The chemical problem at this site is how to cover exposed β-strands whose backbone groups can take hydrogen-bond partners, and whose side chains mix greasy patches with charges. The target is a polymer-forming cytoskeletal protein from Phycisphaerales, possibly one domain of it, and the binder is a 63-residue minibinder.

Target sequence: MGKQARYRQVQCYHCRSQVEVSPRAMTMTCPRCHKRLQLEDVVVKAAQGLTKLQTCGRILIEKKGSVRADLVEAHEGIEVLGAIRAKVLSGGPVLIGEKAKWHGDCRAPSVRIGDGAKIEGGYFEIASFEQGQAMGLSELPGVFLTEDRTNTFGEDPSPA

Starting binder: DKSYEFFLKDDKLVATRKIPKKNIETIKIIYVKKGKIYDIYYVKIKIKNGNILRFRYAVEVKQ

Backbone model:
């Protein structure tokens, strides 16, 4: 039995280059931009205030956890049982629990929202991880409806 | 146990489970931004519990 194809590909969330990683690696230094990458899943069990929370894996925000950040990014999915206020990028499903509180724009291939969740603002942009990477999402419109939006994916809606 | 899961199928926003219609008030396309490569659809879903869910997604323009 060979060990070919045991390495996996991840995207560096700093420079967006594709990087091969050992299947057992927990962190690494991106060979292109020389910044550290978190490869393990992240569990948030308490209140966190961060500029960015990023991993190539999954993020779980437990019931007593909360995150306030400019950006929360996970490449394999995000589950929120507690609270989040951030722009959210997910390469996998976003799961919002029935007692969760959510505020912010989100891009994910799918979103599951529990019936009791409190969605306080933001747009859910539905795009597959492959579609998002292939498009660069730079082709998204620069115009958003502005009624009660916060943390939008959007550039200024200047006409092109 | 009640949840709503949203994803794209055939260039449309859909749910994966039966959604009790009693819990969904309206589903409305509120804006479409036309583009050269993609049209961007904006959708608002009002839930009877008071939540307003806002979605957007890109659909490739077929020429």
């Amino acid at each position: 039995m060979g060990k070919q194809a045991r390495y996996r590909q991840v995207q560096c969330y700093h420079c967006r280059s594709q990087v091969e990683v050992s299947p057992r690696a927990m962190t690494m230094t991106c060979p292109r931009c020389h910044k550290r990458l978190q490869l393990e899943d992240v569990v948030v069990k308490a209140a966190q205030g961060l500029t960015k929370l990023q991993t190539c894996g999954r993020i779980l925000i437990e019931k007593k956890g909360s995150v306030r950040a400019d950006l929360v990014e996970a490449h394999e999915g995000i589950e929120v049982l507690g609270a989040i206020r951030a722009k959210v990028l997910s390469g996998g499903p976003v799961l919002i629990g029935e007692k969760a509180k959510w505020h912010g724009d989100c891009r994910a291939p799918s979103v599951r929202i529990g019936d009791g969740a409190k969605i306080e603002g933001g747009y859910f942009e539905i795009a597959s991880f492959e579609q998002g990477q292939a498009m660069g999402l730079s082709e998204l419109p620069g115009v958003f409806l502005t009624e009660d939006r916060t943390n939008t994916f959007g550039e200024d809606p200047s006409p092109a | 146990d009640k949840s709503y899961e949203f994803f794209l199928k055939d260039d449309k926003l859909v749910a994966t489970r039966k959604i009790p219609k009693k819990n969904i008030e309206t589903i409305k396309i509120i804006y479409v931004k036309k583009g050269k490569i993609y049209d961007i659809y904006y959708v608002k879903i009002k839930i009877k519990n008071g939540n307003i869910l806002r979605f957007r997604y890109a659909v490739e323009v077929k020429q």

Nothing here has been assayed; all structures and effects on binding are computed predictions.

At the start, Y4 and F6 in binder strand 1 pair through their backbones with target I113 and V111. In strand 5, binder R54 and R56 pair with the stretch from target F124 to I126. Binder L8, L53 and F55 lie against hydrophobic target side chains. Each design modifies the best design so far, and its substitutions are carried forward only if it improves on that design.

## Design 1: positions 5 and 56

The substitutions are E to M at position 5 and R to K at position 56. Binder E5 rests against target R112, while R56 contacts target Y123 and forms a salt bridge with E125. With both in place, the binder is predicted to match the starting design.

M5 still meets R112. K56 loses the salt bridge and the Y123 contact but keeps its backbone pairing, which suggests that the pairing matters more than those side-chain interactions.

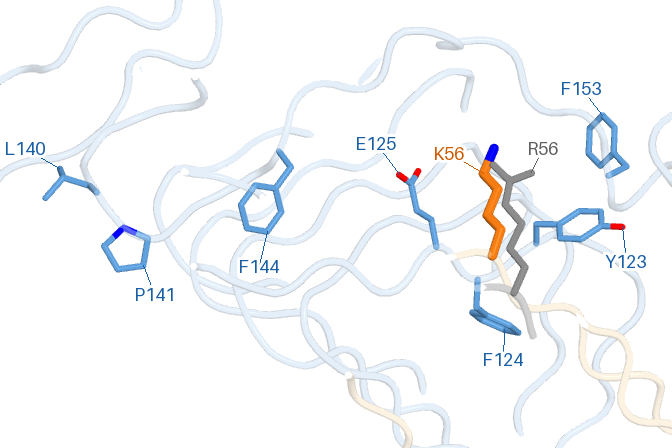
R to K at position 56, with the old side chain gray, the new one orange and target residues, including Y123, F124 and E125, blue. Throughout, dashed lines are the polar contacts of just the one model drawn; the text goes by what most predictions agree on, which may be fewer bonds.

## Design 2: positions 1 and 29

This design combines D to G at position 1 with I to E at position 29. The binder's terminal D1 only grazes target E98, and I29, in strand 3, has no lasting contact with the target. The predicted effect on binding is favorable, and both substitutions are carried forward.

The binder settles differently, and the G1 backbone hydrogen-bonds to E98, while E29 stays off the target. Removing an acid near E98 could help, as could making strand 3 more polar; this design alone cannot separate them.

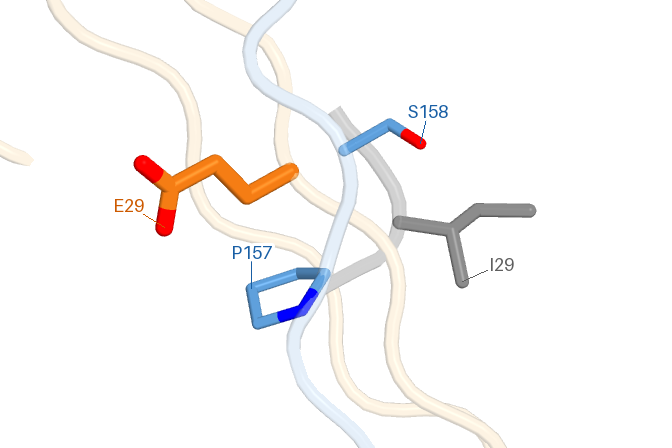
I to E at position 29 near target P157 and S158, with the old binder laid onto the new pose.

## Design 3: position 18

The substitution is R in place of a loop lysine: K to R at position 18. Binder K18 sits close to target R112, another positive charge. If arginine is introduced, binding is expected to stay about the same.

R18 makes no persistent contact with the target. Moving away from R112 brings no evident gain, so any repulsion there is probably minor.

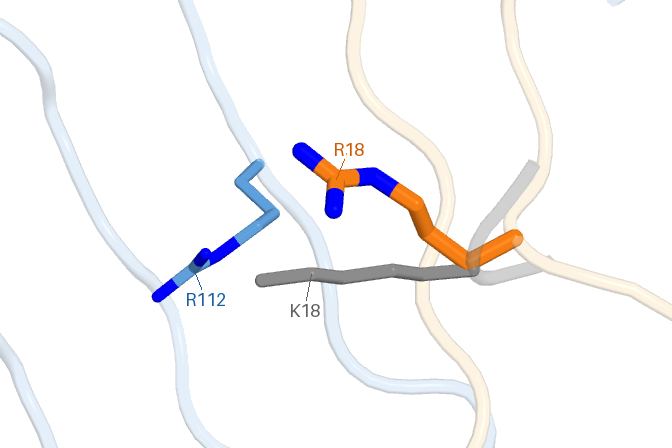
K to R at position 18, shown with target R112.

## Design 4: position 1

G to D at position 1 restores the original residue where the glycine backbone bonds to target E98. Computationally, this binder binds comparably to the best design so far, which keeps G1.

D1 loses that hydrogen bond at no apparent cost. Because this binder differs from the start only by E29, position 29 is the likely source of the gain in design 2.

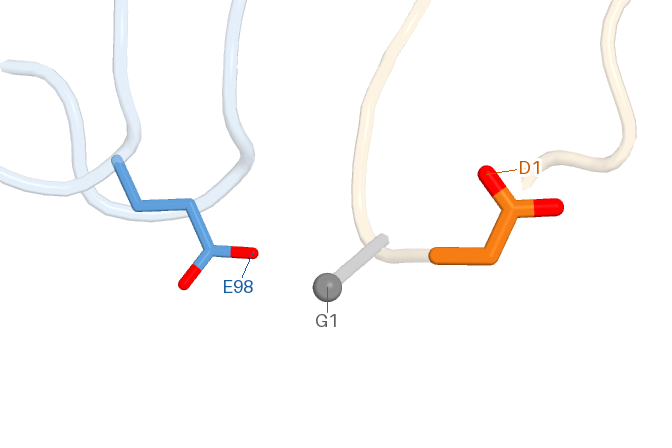
G to D at position 1, shown with target E98.

## Design 5: position 55

F to Y at position 55 adds a hydroxyl to a strand 5 ring that lies against target F124 and I126. With tyrosine in place, the modelled binder underperforms the best design so far by a wide margin.

Y55 touches the same residues, but the binder moves, and new salt bridges from its K44 and R54 to target D156 do not compensate. A likely reason is that this hydrophobic patch accommodates neither the hydroxyl's bulk nor its need for a hydrogen-bond partner.

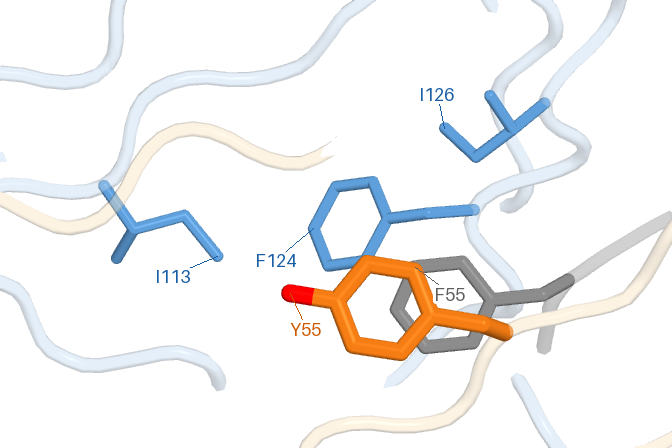
F to Y at position 55, among target I113, F124 and I126.

## Design 6: position 18

K to Q at position 18 removes the binder's positive charge beside target R112. The computed effect on binding is neutral.

Q18 just brushes R112; elsewhere, binder K2 gains contact with target D115 and binder F7 leaves target S110. Since lysine, arginine and glutamine fare alike, charge at this loop position seems unimportant.

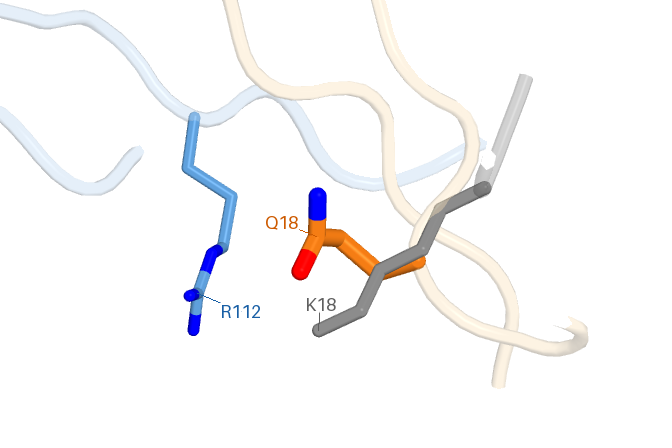
K to Q at position 18, shown with target R112.

## Design 7: positions 6 and 7

Strand 1 receives F to E at position 6 and F to L at position 7. Binder F6 pairs with the backbone of target V111 and leans on I113, while F7 meets target S110. If these substitutions are introduced, binding is predicted to weaken greatly.

Neither new residue holds on to the target, and the backbone bonds from binder K2 and Y4 also disappear. A carboxylate beside hydrophobic V111 and I113 may disrupt the whole strand pairing, though the leucine could share the blame.

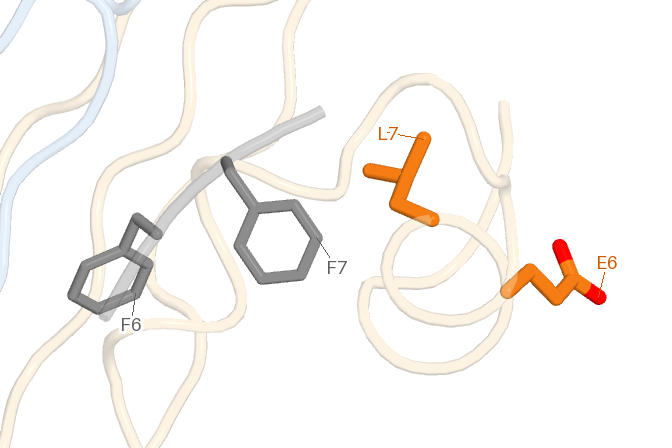
F to E at position 6 and F to L at position 7, with the old binder laid onto the new pose and no target residue close enough to draw.

## Design 8: position 30

I to E at position 30 replaces a strand 3 residue that only skims target P157. Computationally, this binder binds favorably compared with the best design so far, and E30 is carried forward alongside G1 and E29.

E30 has no regular partner on the target. The binder repositions, its R17 forms a salt bridge with target D115, and its F6 no longer rests on target I113. The benefit appears indirect, perhaps because a more polar strand 3 favors a different seating.

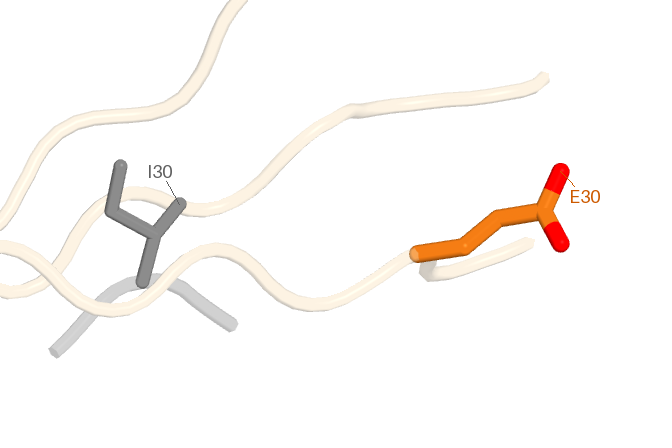
I to E at position 30, with the old binder laid onto the new pose and no target residue near enough to show.

## Design 9: positions 5 and 31

Here the substitutions are E to V at position 5 and Y to L at position 31. Binder E5 lies against target R112, and Y31, in strand 3, now makes no stable target contact. With both in place, the binder is predicted to underperform the best design so far.

V5 still touches R112 and L31 remains off the target, but the binder moves and loses its R17 salt bridge. The local contacts do not explain the decline, and either substitution could be responsible.

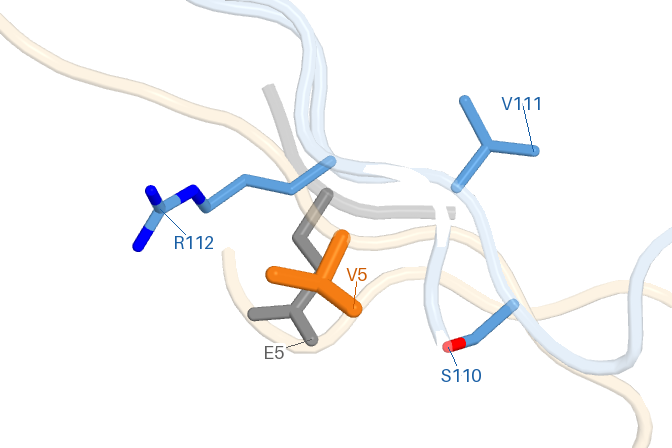
E to V at position 5, beside target S110, V111 and R112.

## Design 10: positions 8 and 55

L to F at position 8 and F to W at position 55 enlarge binder residues that both touch target I126, with F55 also meeting target F124. The modelled effect on binding is strongly detrimental.

Those contacts persist and W55 also reaches target V111, but binder R56 loses its backbone bond to I126. The added bulk plausibly pries the strands apart. That fits the tyrosine result at position 55, although neither substitution is isolated here.

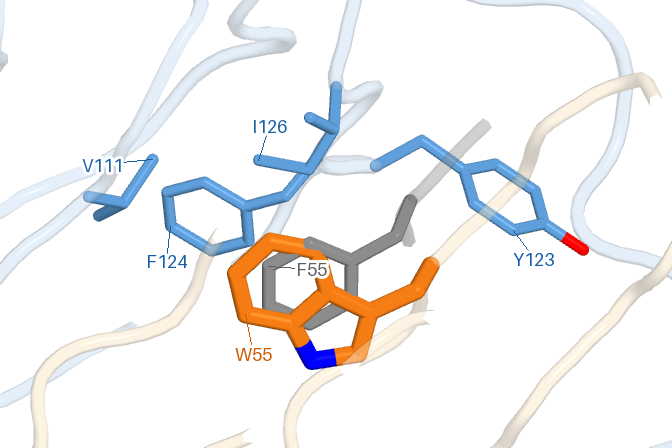
F to W at position 55, with target V111, Y123, F124 and I126.

## Design 11: position 58

A to N at position 58 changes a strand 5 residue in faint contact with target Q131. If asparagine is introduced, binding is expected to weaken.

N58 hydrogen-bonds to target E125, bonds through its backbone to Q131 and touches M135. Meanwhile the binder shifts and its R17 salt bridge breaks. The new polar contacts may not repay the cost of shedding water and reseating the binder.

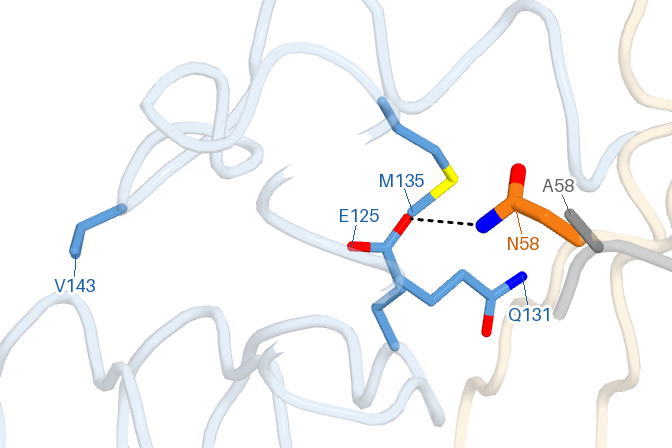
A to N at position 58, with target E125, Q131, M135 and V143.

## Design 12: position 56

R to Y at position 56 replaces the arginine that lies along target Y123 and forms a salt bridge with E125. Computationally, the binder carrying tyrosine binds about as well as the best design so far.

Y56 keeps the backbone pairing, hydrogen-bonds to target E125 and the F144 backbone, and reaches target G142 and V143. These contacts may simply offset the lost salt bridge. As with lysine, the position seems tolerant while its backbone stays paired.

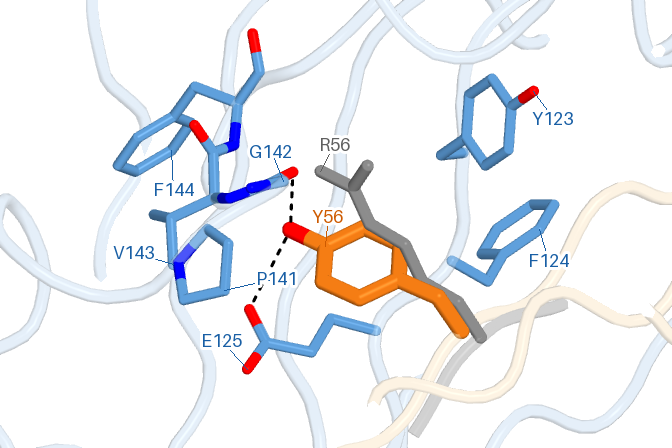
R to Y at position 56, with target residues including Y123, E125, G142, V143 and F144.

## Design 13: position 29

E to V at position 29 puts a branched hydrophobic residue back in strand 3, where the glutamate has no settled target contact. With valine in place, the binder is predicted to fall far short of the best design so far.

V29 does not engage the target either. The binder moves, and at target D115 its R17 salt bridge gives way to hydrogen bonds from its Y4 and N49. Direct contacts cannot explain why glutamate beats both valine and, apparently, isoleucine; an influence on the binder's fold or orientation is a reasonable guess.

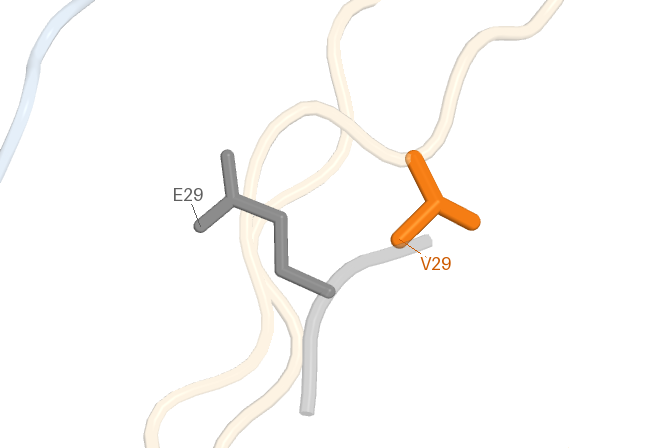
E to V at position 29, with the old binder laid onto the new pose and no target residue within drawing range.

## Design 14: positions 6 and 40

This design pairs F to N at position 6 with I to K at position 40. Binder F6 bonds to the backbone of target V111, while I40, in strand 4, has no consistent target contact. The predicted effect on binding is severely detrimental.

No reliable bound arrangement emerges, so new contacts cannot be read. Both substitutions trade hydrophobic side chains for polar ones, which might damage the fold or the interface. Design 7 also casts suspicion on losing F6, but neither design changes it alone.

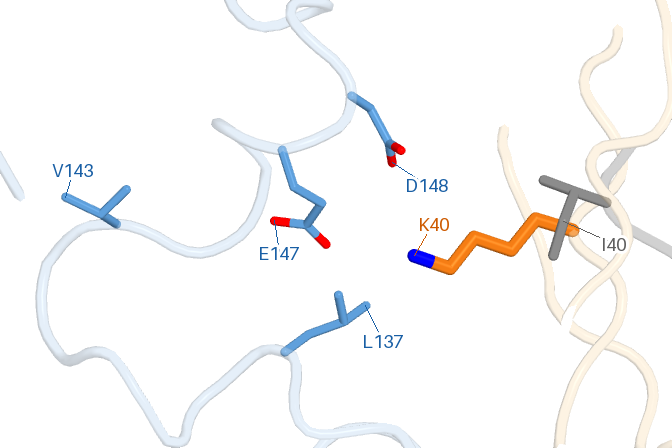
I to K at position 40, shown with target L137, V143, E147 and D148.

## Design 15: position 51

N to W at position 51 replaces a strand 5 residue that hydrogen-bonds to the backbones of target A117 and I119. If tryptophan is introduced, predicted binding stays about the same.

W51 keeps a bond to A117 and spreads over target I113, G114 and D115, while the I119 contacts and the binder's R17 salt bridge are lost. Broader packing probably balances those losses.

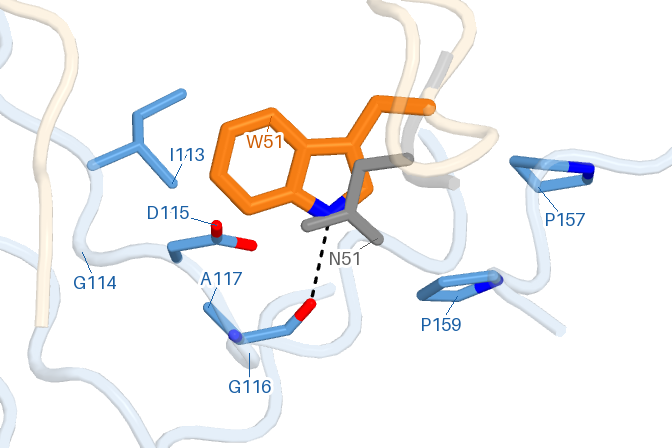
N to W at position 51, with target residues including I113, G114, D115 and A117.

## Design 16: position 49

N to H at position 49 alters a loop residue that hydrogen-bonds to the backbone of target D115. Computationally, this binder binds comparably to the best design so far.

H49 rests against D115 without that hydrogen bond, suggesting that either kind of contact serves in this loop.

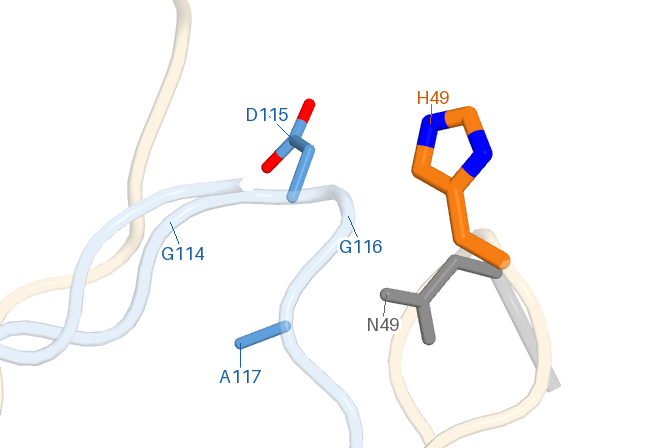
N to H at position 49, beside target G114, D115, G116 and A117.

## What this target wants

The best overall is design 8, which is predicted to bind far better than the start. It carries D to G at position 1, I to E at position 29 and I to E at position 30.

Final binder: GKSYEFFLKDDKLVATRKIPKKNIETIKEEYVKKGKIYDIYYVKIKIKNGNILRFRYAVEVKQ

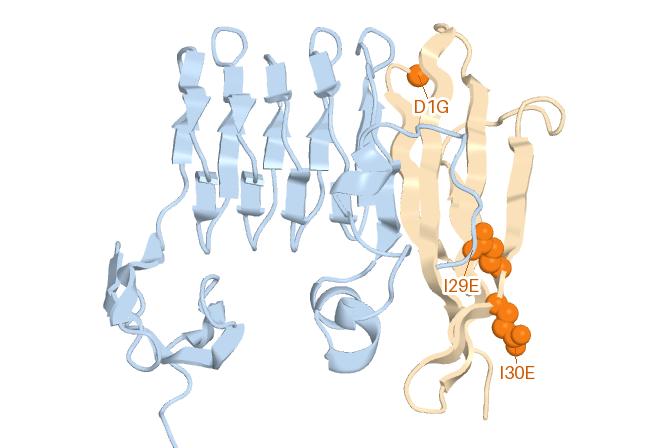
The whole final complex, with the target pale blue, the binder pale orange and side chains that differ from the start as orange spheres.

The predictions favor backbone pairing along both target strands: binder K2, Y4 and F6 with target D115, I113 and V111, and binder R54 and R56 with target F124 and I126. They also favor closely fitted hydrophobic side chains, with binder L8 and F55 against target I126 and, for F55, F124. Binder L53 covers target I113 and I119 but is never varied. Phenylalanine is the preferred residue among those tried at position 55, and keeping F6 looks prudent, although that evidence comes from paired substitutions.

Away from the contact surface, the predictions favor glutamate at binder positions 29 and 30. Positions 1, 18, 49, 51 and 56 accept the alternatives tried without clear gain. The things to avoid are a larger or more polar ring at position 55, branched hydrophobic residues at 29 and 30, asparagine in place of A58, and probably polar residues at position 6. Extra contacts alone do not improve predicted binding, so check first that a substitution preserves the strand pairing and the hydrophobic fit.